User: A lone tryptophan sits on a helix of this target, an archaeal protein with a PadR-type transcription regulator domain. How do changes to a nanobody affect its binding?

The target is: MAYERLVEKITRENLWLYVMRLLMDRPMYAYEIRERISEEFGFEPATITVYVVLYAMEREGLLSSFKEESAGKKVARRYYRPTEKGIETFRRGVDLLKETARRLSPPG

The starting nanobody is: QVQLQESGGGLVQAGGSLTLSCAVSGLTSSIFAYGWFRQAPGKEREFVAAIFERGGVTYYTDSVKGRFTISRDNAKNTVFLQMNSLKPEDTAVYYCAAIILRRRGGGGSYKAELYWGQGTQVTVSS

A model of the two together, with the target as the first chain:
């Protein structure tokens, strides 16, 4: 159970890291983000969890959103992109993970 | 103890409309979001729509976009799903959910707590 709890803590319970990493490449909408997390990181967040995390990240100022007009028959979709605060927060998060792994490694 | 009660389901002809509602009682925290999900026979429960604490922030699964509208009445702790242009493929048990978001101060850790209703049957005949 300990390993499985760790996996949940570093994936589903910190989904914002994976969302941020994807959005640093280009803006995306919620369904696209969910698909890319599955493809790139190998776990499948529930769709509603992605929406909750996106909303919370925007409220905290880590992301901003905009609607892109669709040509023809498509409705506009809400796209997300990182803010400067979001990118800085992400880098601090990754640095924390790197340092934690280094400290847990055997002495050398 | 949080309790959710759906109403408004029933039998309707294709092309028709129904309004589902879900009243939430027993709250000890504010509701971050409401959701509607559905489960057709032999299929997994699927996401339909969500509405966040700010009522202008909504999400829909692609198959219902433009036909279904989610809304909320904060004074009554009630969420609604207006279903128009119904198709036989919309036949399912519809579940409402109330979503409470737990966070650890500022930063990036979130935990969604979902509370479910018992479901209401929607049947769309051709």
């Amino acid at each position: 159970m300990a390993y499985e709890r760790l996996v949940e803590k570093i994936t589903r319970e910190n989904l914002w890291l994976y969302v941020m990493r994807l959005l640093m490449d280009r803006p995306m909408y919620a369904y696209e983000i969910r698909e890319r997390i599955s493809e790139e990181f190998g776990f499948e967040p529930a769709t509603i969890t992605v929406y909750v995390v996106l909303y919370a990240m925007e409220r905290e100022g880590l992301l901003s959103s905009f609607k892109e007009e669709s040509a023809g028959k498509k409705v506009a979709r809400r796209y997300y992109r990182p803010t400067e605060k979001g990118i800085e927060t992400f880098r601090r998060g990754v640095d924390l993970l790197k340092e934690t792994a280094r400290r847990l490694s055997p002495p050398g | 103890q949080v309790q959710l009660q759906e109403s408004g389901g029933g039998l309707v002809q294709a092309g028709g409309s129904l309004t589902l509602s879900c009243a939430v009682s027993g709250l000890t925290s504010s509701i971050f979001a409401y959701g509607w999900f559905r489960q057709a026979p032999g299929k997994e429960r699927e996401f339909v729509a969500a509405i966040f604490e700010r009522g202008g922030v909504t999400y829909y699964t692609d198959s219902v976009k433009g036909r279904f509208t989610i809304s909320r009445d904060n004074a009554k702790n009630t969420v609604f799903l207006q279903m128009n242009s119904l198709k036989p493929e919309d036949t399912a048990v519809y579940y409402c959910a109330a979503i409470i978001l737990r966070r650890r101060g500022g930063g990036g850790s979130y935990k969604a707590e979902l509370y479910w209703g018992q479901g209401t049957q929607v049947t769309v005949s051709s």

Expert: Every structure and change in binding here is computed, not measured. Numbering runs sequentially along each chain, without an antibody scheme. Swaps are always in the binder, and each mutant is built on and compared with the running best.

User: The start has no reliable pose, so its contacts are unknown. What would you expect F52L with R54I, in CDR2, to do to binding?

Expert: Probably weaken it. No dependable pose emerges to explain why.

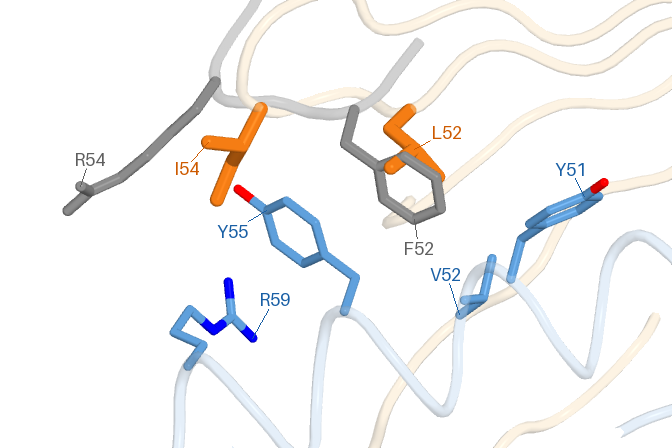
F52L and R54I near target Y51, V52, Y55 and R59, with old side chains gray, new ones orange and target residues blue. Throughout, dashed lines are the polar contacts of just the one model drawn; only those that persist from model to model count as bonds in the text.

User: Would F52L alone bind any differently from the start?

Expert: Yes, more weakly, by prediction. The pose remains uncertain, but leucine may be a poor substitute for the larger aromatic ring.

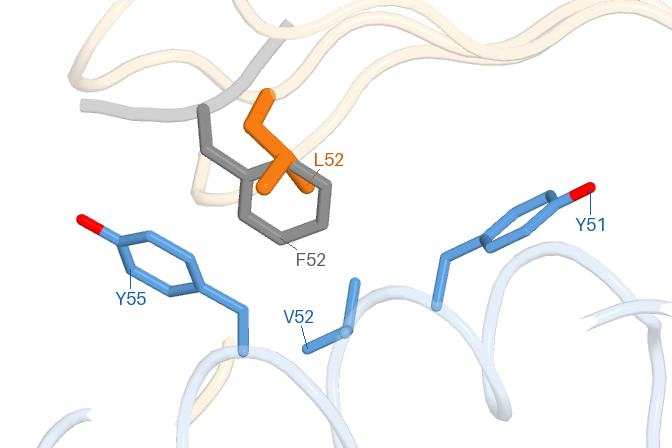
F52L near target Y51, V52 and Y55.

User: Should V57G in CDR2 with G108D in CDR3 leave binding intact?

Expert: They should change it for the worse. With no settled pose, neither losing the valine nor adding an acid can be singled out.

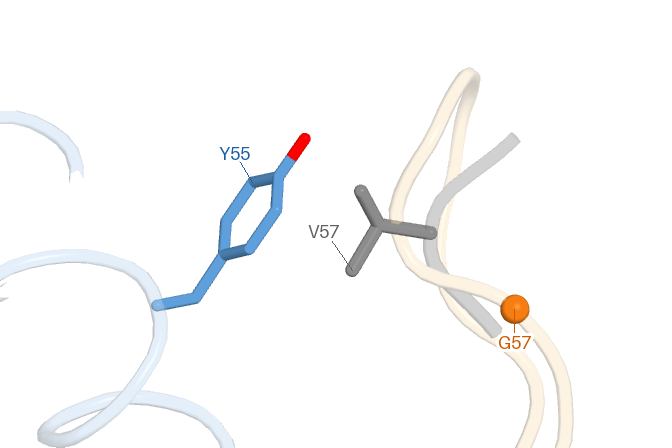
V57G near target Y55.

User: Should a mutant with F32M in CDR1, F52Y in CDR2 and S109D in CDR3 bind worse than the start?

Expert: Yes, it is predicted to, again without trustworthy contacts to interpret.

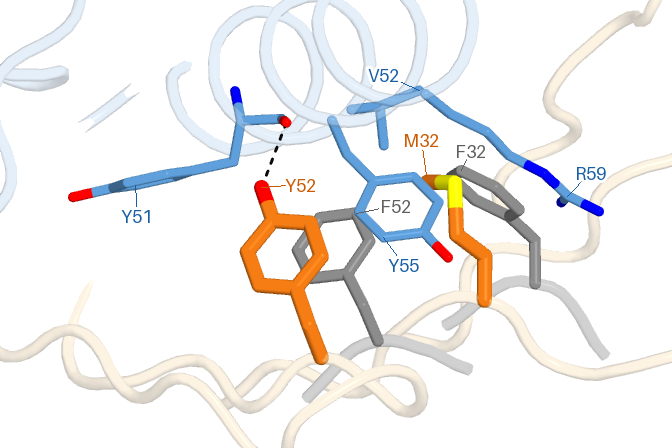
F52Y and F32M near target Y51, V52, Y55 and R59.

User: Do R104T and A112L, both in CDR3, hurt binding?

Expert: No, they are predicted to help, and this becomes the running best. A credible pose appears, with binder L112 against target T49 and V52 and binder T104 grazing target E13. Leucine plausibly gives the loop a hydrophobic foothold on the helix, though neither swap is tested alone.

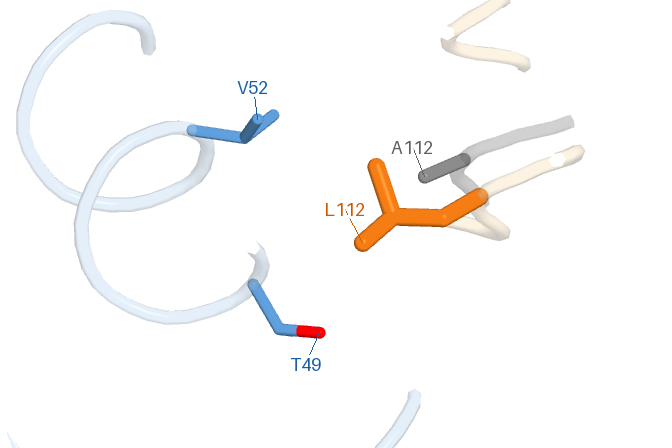
A112L near target T49 and V52.

User: Binder F32 rests on target V52 and Y55, framework A50 brushes target I48, and L112 meets target T49 and V52. What consequence do F32N, A50K and L112M have?

Expert: Predicted binding becomes far weaker, and the pose is no longer reliable. Putting a polar group and a charge against largely hydrophobic surface may be responsible, but methionine could contribute too.

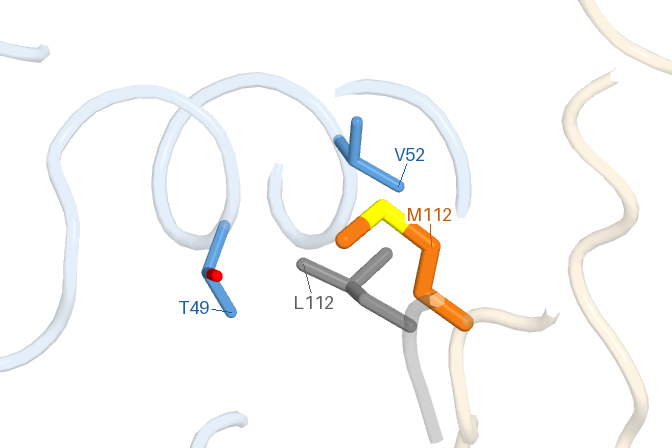
L112M near target T49 and V52.

User: In CDR3, G108 skims target W16 and E60. Binder Y110 contacts target A56 and hydrogen-bonds to target E60 and, backbone to backbone, E13. What would you expect from G108L with Y110F?

Expert: Probably stronger binding, so both are carried forward. Binder L108 nestles among target W16, A56, M57, E60 and L62. Binder F110 keeps the backbone bond, loses the one to E60 and lies on target V52 and V53. Covering more nonpolar surface likely outweighs the lost polar contacts.

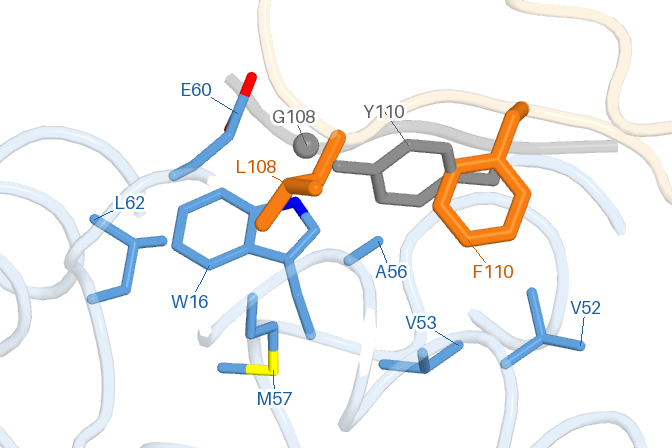
G108L and Y110F near target W16, V52, V53, A56, M57, E60 and L62.

User: Binder R54 is near the like-charged target R59, F110 holds target E13, V52 and V53, and K111 lies on target E13 near K9. Would R54M, F110V and K111Y bind differently?

Expert: Yes, more weakly in the model. Binder M54 meets target R59 and Y55, and Y111 stays on target E13. But V110 keeps only its backbone bond, perhaps being too short to reach the target's valines, and binder E53 loses its salt bridge to target R59.

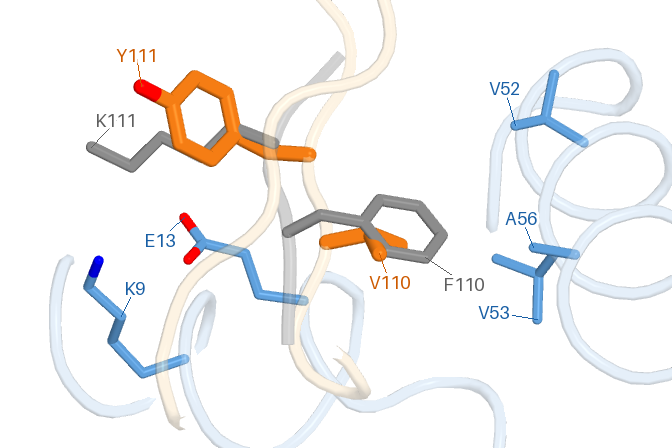
F110V and K111Y near target K9, E13, V52, V53 and A56.

User: In CDR2, Y59 leans on target Y51 and hydrogen-bonds to target Y80. Binder R103 forms a salt bridge with target E60, while L114 has no steady partner. Should Y59W, R103S and L114F leave binding intact?

Expert: They are expected to worsen it. Binder W59 touches target A30 and Y51, S103 finds no stable contact, and F114 just reaches target I48. The hydrogen bond and salt bridge are gone, which may explain the decline.

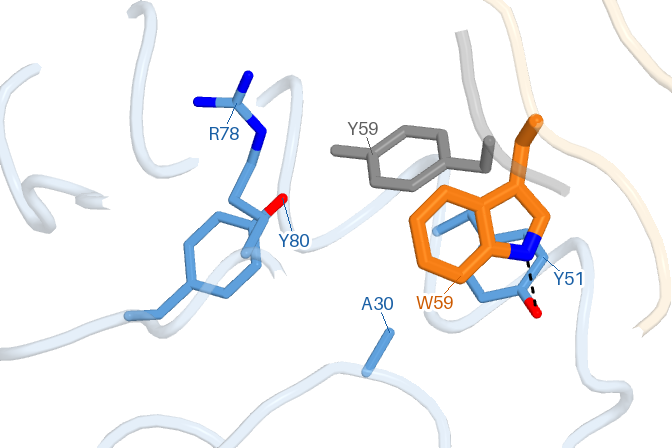
Y59W near target A30, Y51, R78 and Y80.

User: Binder V57 sits on target Y55, I99 on target I48, and K111 on target E13. Should the V57I, I99L and K111R mutant bind worse than the running best?

Expert: Yes, that is the prediction. The first two keep their partners, R111 only grazes target E13, and binder E53 loses a hydrogen bond to target Y55. These small shifts identify no clear cause.

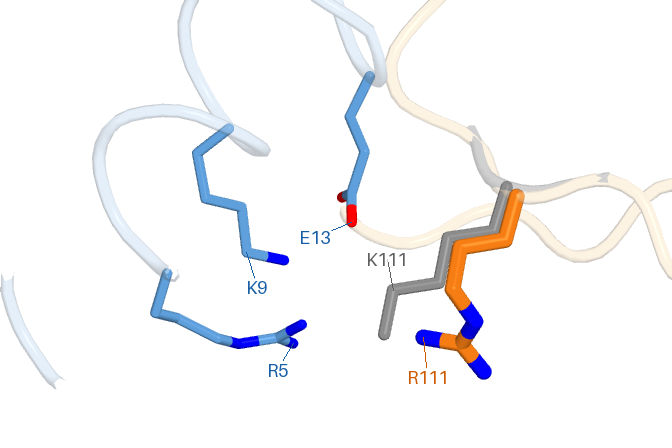
K111R near target R5, K9 and E13.

User: Binder G107 lightly touches target E60, and S109 target E13 and N14. Do G107E and S109F hurt?

Expert: Yes, computed binding suffers. Binder E107 has no steady partner and may be repelled by target E60. Binder F109 reaches target W16 and L62, but F110 loses its backbone bond and its contact with target V53, suggesting a displaced loop.

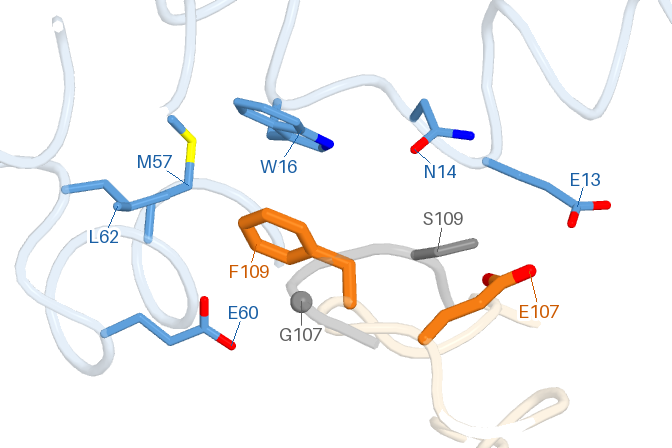
S109F and G107E near target E13, N14, W16, M57, E60 and L62.

User: Binder R103 pairs with target E60, G107 brushes it, and F110 covers target V52 and V53. What follows from R103K, G107A and F110N?

Expert: Binding is predicted to weaken. Binder K103 drops the salt bridge, A107 still only brushes target E60, and N110 hydrogen-bonds to the target E13 backbone but leaves the valines. Either loss could matter.

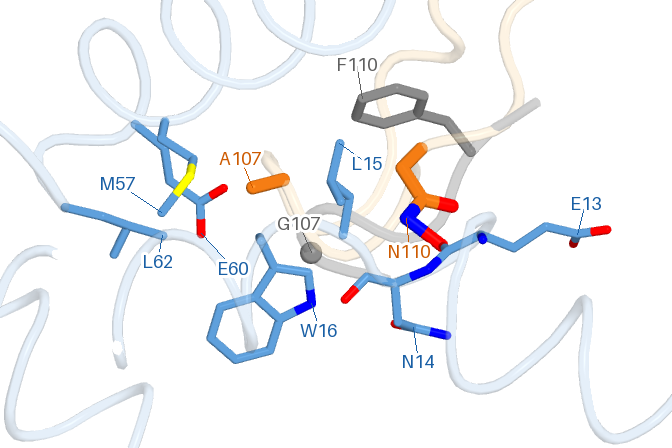
F110N and G107A near target E13, N14, L15, W16, M57, E60 and L62.

User: Binder R54 still sits near target R59. What would R54A alone do?

Expert: Probably next to nothing, and the running best stays. The like-charge pairing goes and the A54 backbone hydrogen-bonds to target Y55, but binder E53 loses its contacts with target Y55 and R59. These effects may cancel.

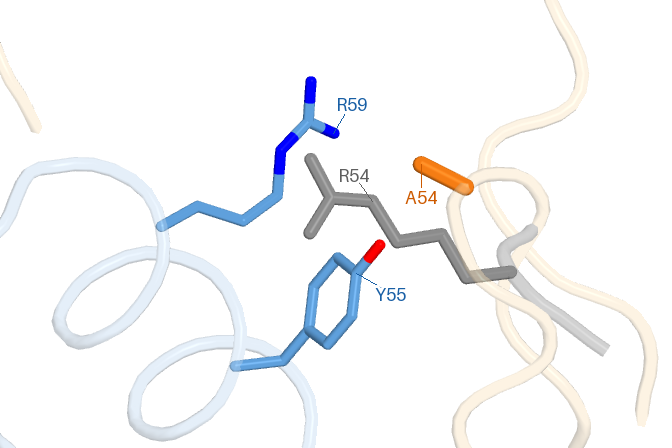
R54A near target Y55 and R59.

User: With binder G107 only skimming target E60, would G107P bind any differently?

Expert: Yes, more strongly by prediction, making it the running best. Proline presses against target E60, while binder T104 settles on target E13, S109 hydrogen-bonds to target N14, and L112 reaches target I48. Binder E53 leaves target Y55. The ring probably stiffens CDR3 in a shape that fits.

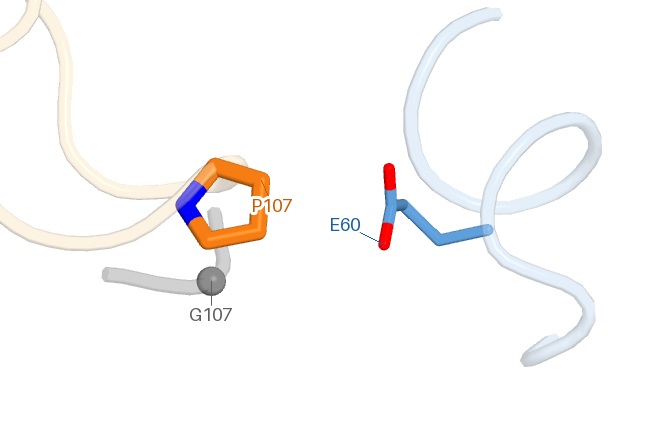
G107P near target E60.

User: Binder V57 contacts target Y55, and F110 now spans target V52, V53 and A56. Should V57I with F110M leave binding intact?

Expert: No, it is predicted to be much worse. Binder I57 stays on target Y55, but M110 loses both valines, and binder F47, T104 and P107 each lose a contact. Flexible methionine may brace the loop less well than a ring, though V57I, present in an earlier weaker mutant, could share the blame.

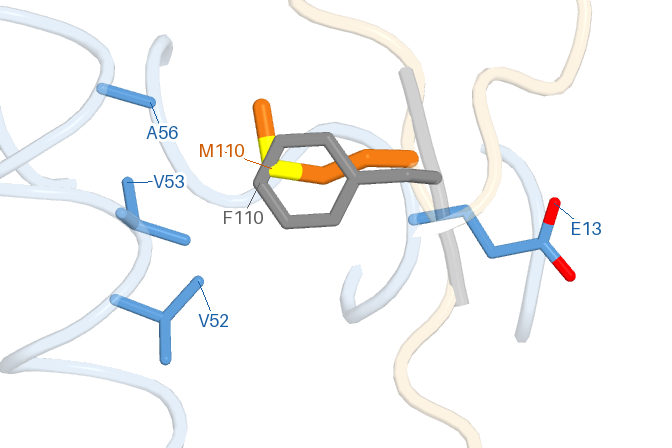
F110M near target E13, V52, V53 and A56.

User: Binder F110 has those same contacts, plus its backbone bond to target E13. Should reverting it alone, F110Y, bind worse?

Expert: Yes, the model says so. Tyrosine hydrogen-bonds to target E60 and keeps A56, but gives up both valines and the backbone bond. Its hydroxyl seems to draw the ring away from the nonpolar patch, which supports phenylalanine here.

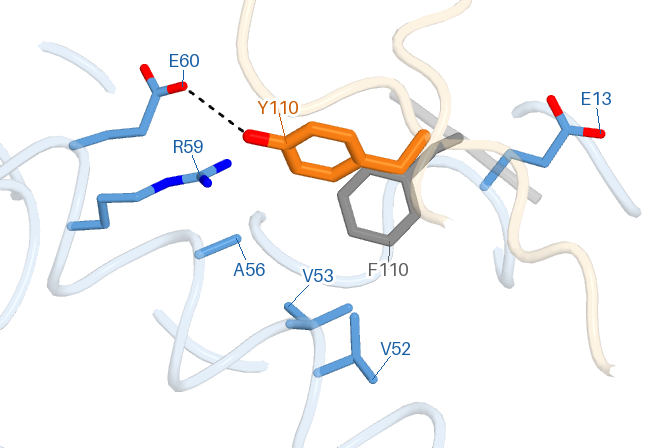
F110Y near target E13, V52, V53, A56, R59 and E60.

User: Binder R54 and G55 have no steady contacts at this point, and K111 lies on target E13 near R5. Do R54A, G55D and K111R hurt?

Expert: No, they are predicted to help, and all are kept. Binder D55 lies against target Y55 and hydrogen-bonds to it, A54 grazes target Y55 and R59, and R111 stays on target E13, clear of R5. The new hydrogen bond is a plausible reason, since R54A alone changed little earlier, but G55D is never isolated.

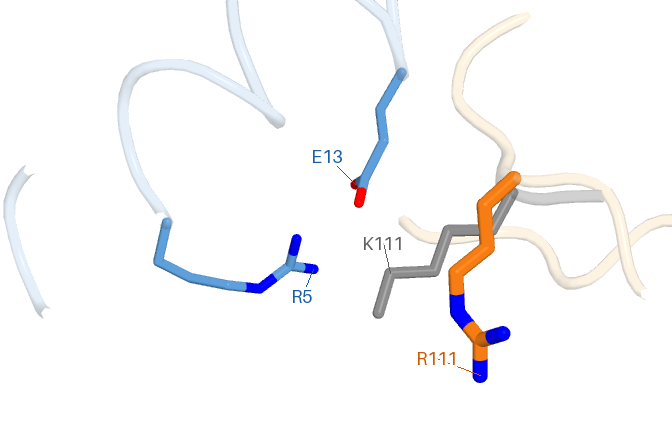
K111R near target R5 and E13.

User: Which design is best overall?

Expert: That last mutant, carrying R54A, G55D, R104T, G107P, G108L, Y110F, K111R and A112L. It is predicted to bind far better than the start, with moderate confidence in the interface.

Its sequence is: QVQLQESGGGLVQAGGSLTLSCAVSGLTSSIFAYGWFRQAPGKEREFVAAIFEADGVTYYTDSVKGRFTISRDNAKNTVFLQMNSLKPEDTAVYYCAAIILRRTGGPLSFRLELYWGQGTQVTVSS

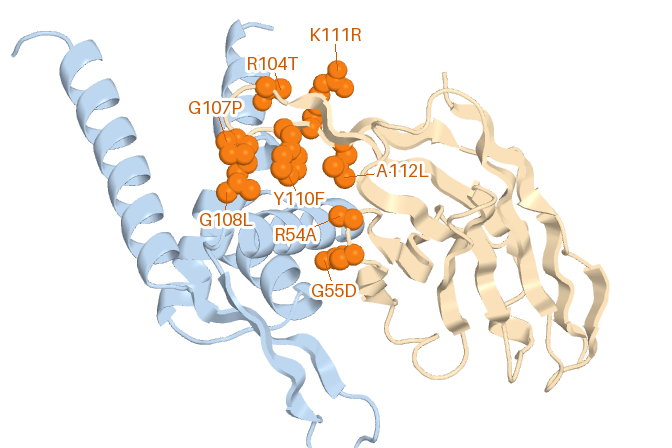
The final complex, with the target pale blue, the binder pale orange and side chains that differ from the start as orange spheres.

User: What does this target want from a binder?

Expert: The predictions favor hydrophobic cover for its helices. CDR3 supplies leucine at 108 beside target W16, M57 and L62, phenylalanine at 110 on target V52, V53 and A56, and leucine at 112 on target I48, T49 and V52, with proline at 107 against target E60. Binder F37, F47 and I99 also gather on target I48, while binder F32, F52 and V57 surround target Y55.

Polar contacts line the edges. Binder T104 and the F110 backbone bond to target E13, binder S109 to target N14, binder D55 to target Y55, and binder Y59 to target Y80. Binder D62 forms a salt bridge with target R77.

The clearest things to avoid are tyrosine at binder 110 and leucine at 52, each predicted to weaken binding alone. The models also disfavor smaller or more flexible residues at 110, polar or charged ones at 32 and 50, acids at 107 and 108, and bulk at 109, though these were only tried alongside other swaps.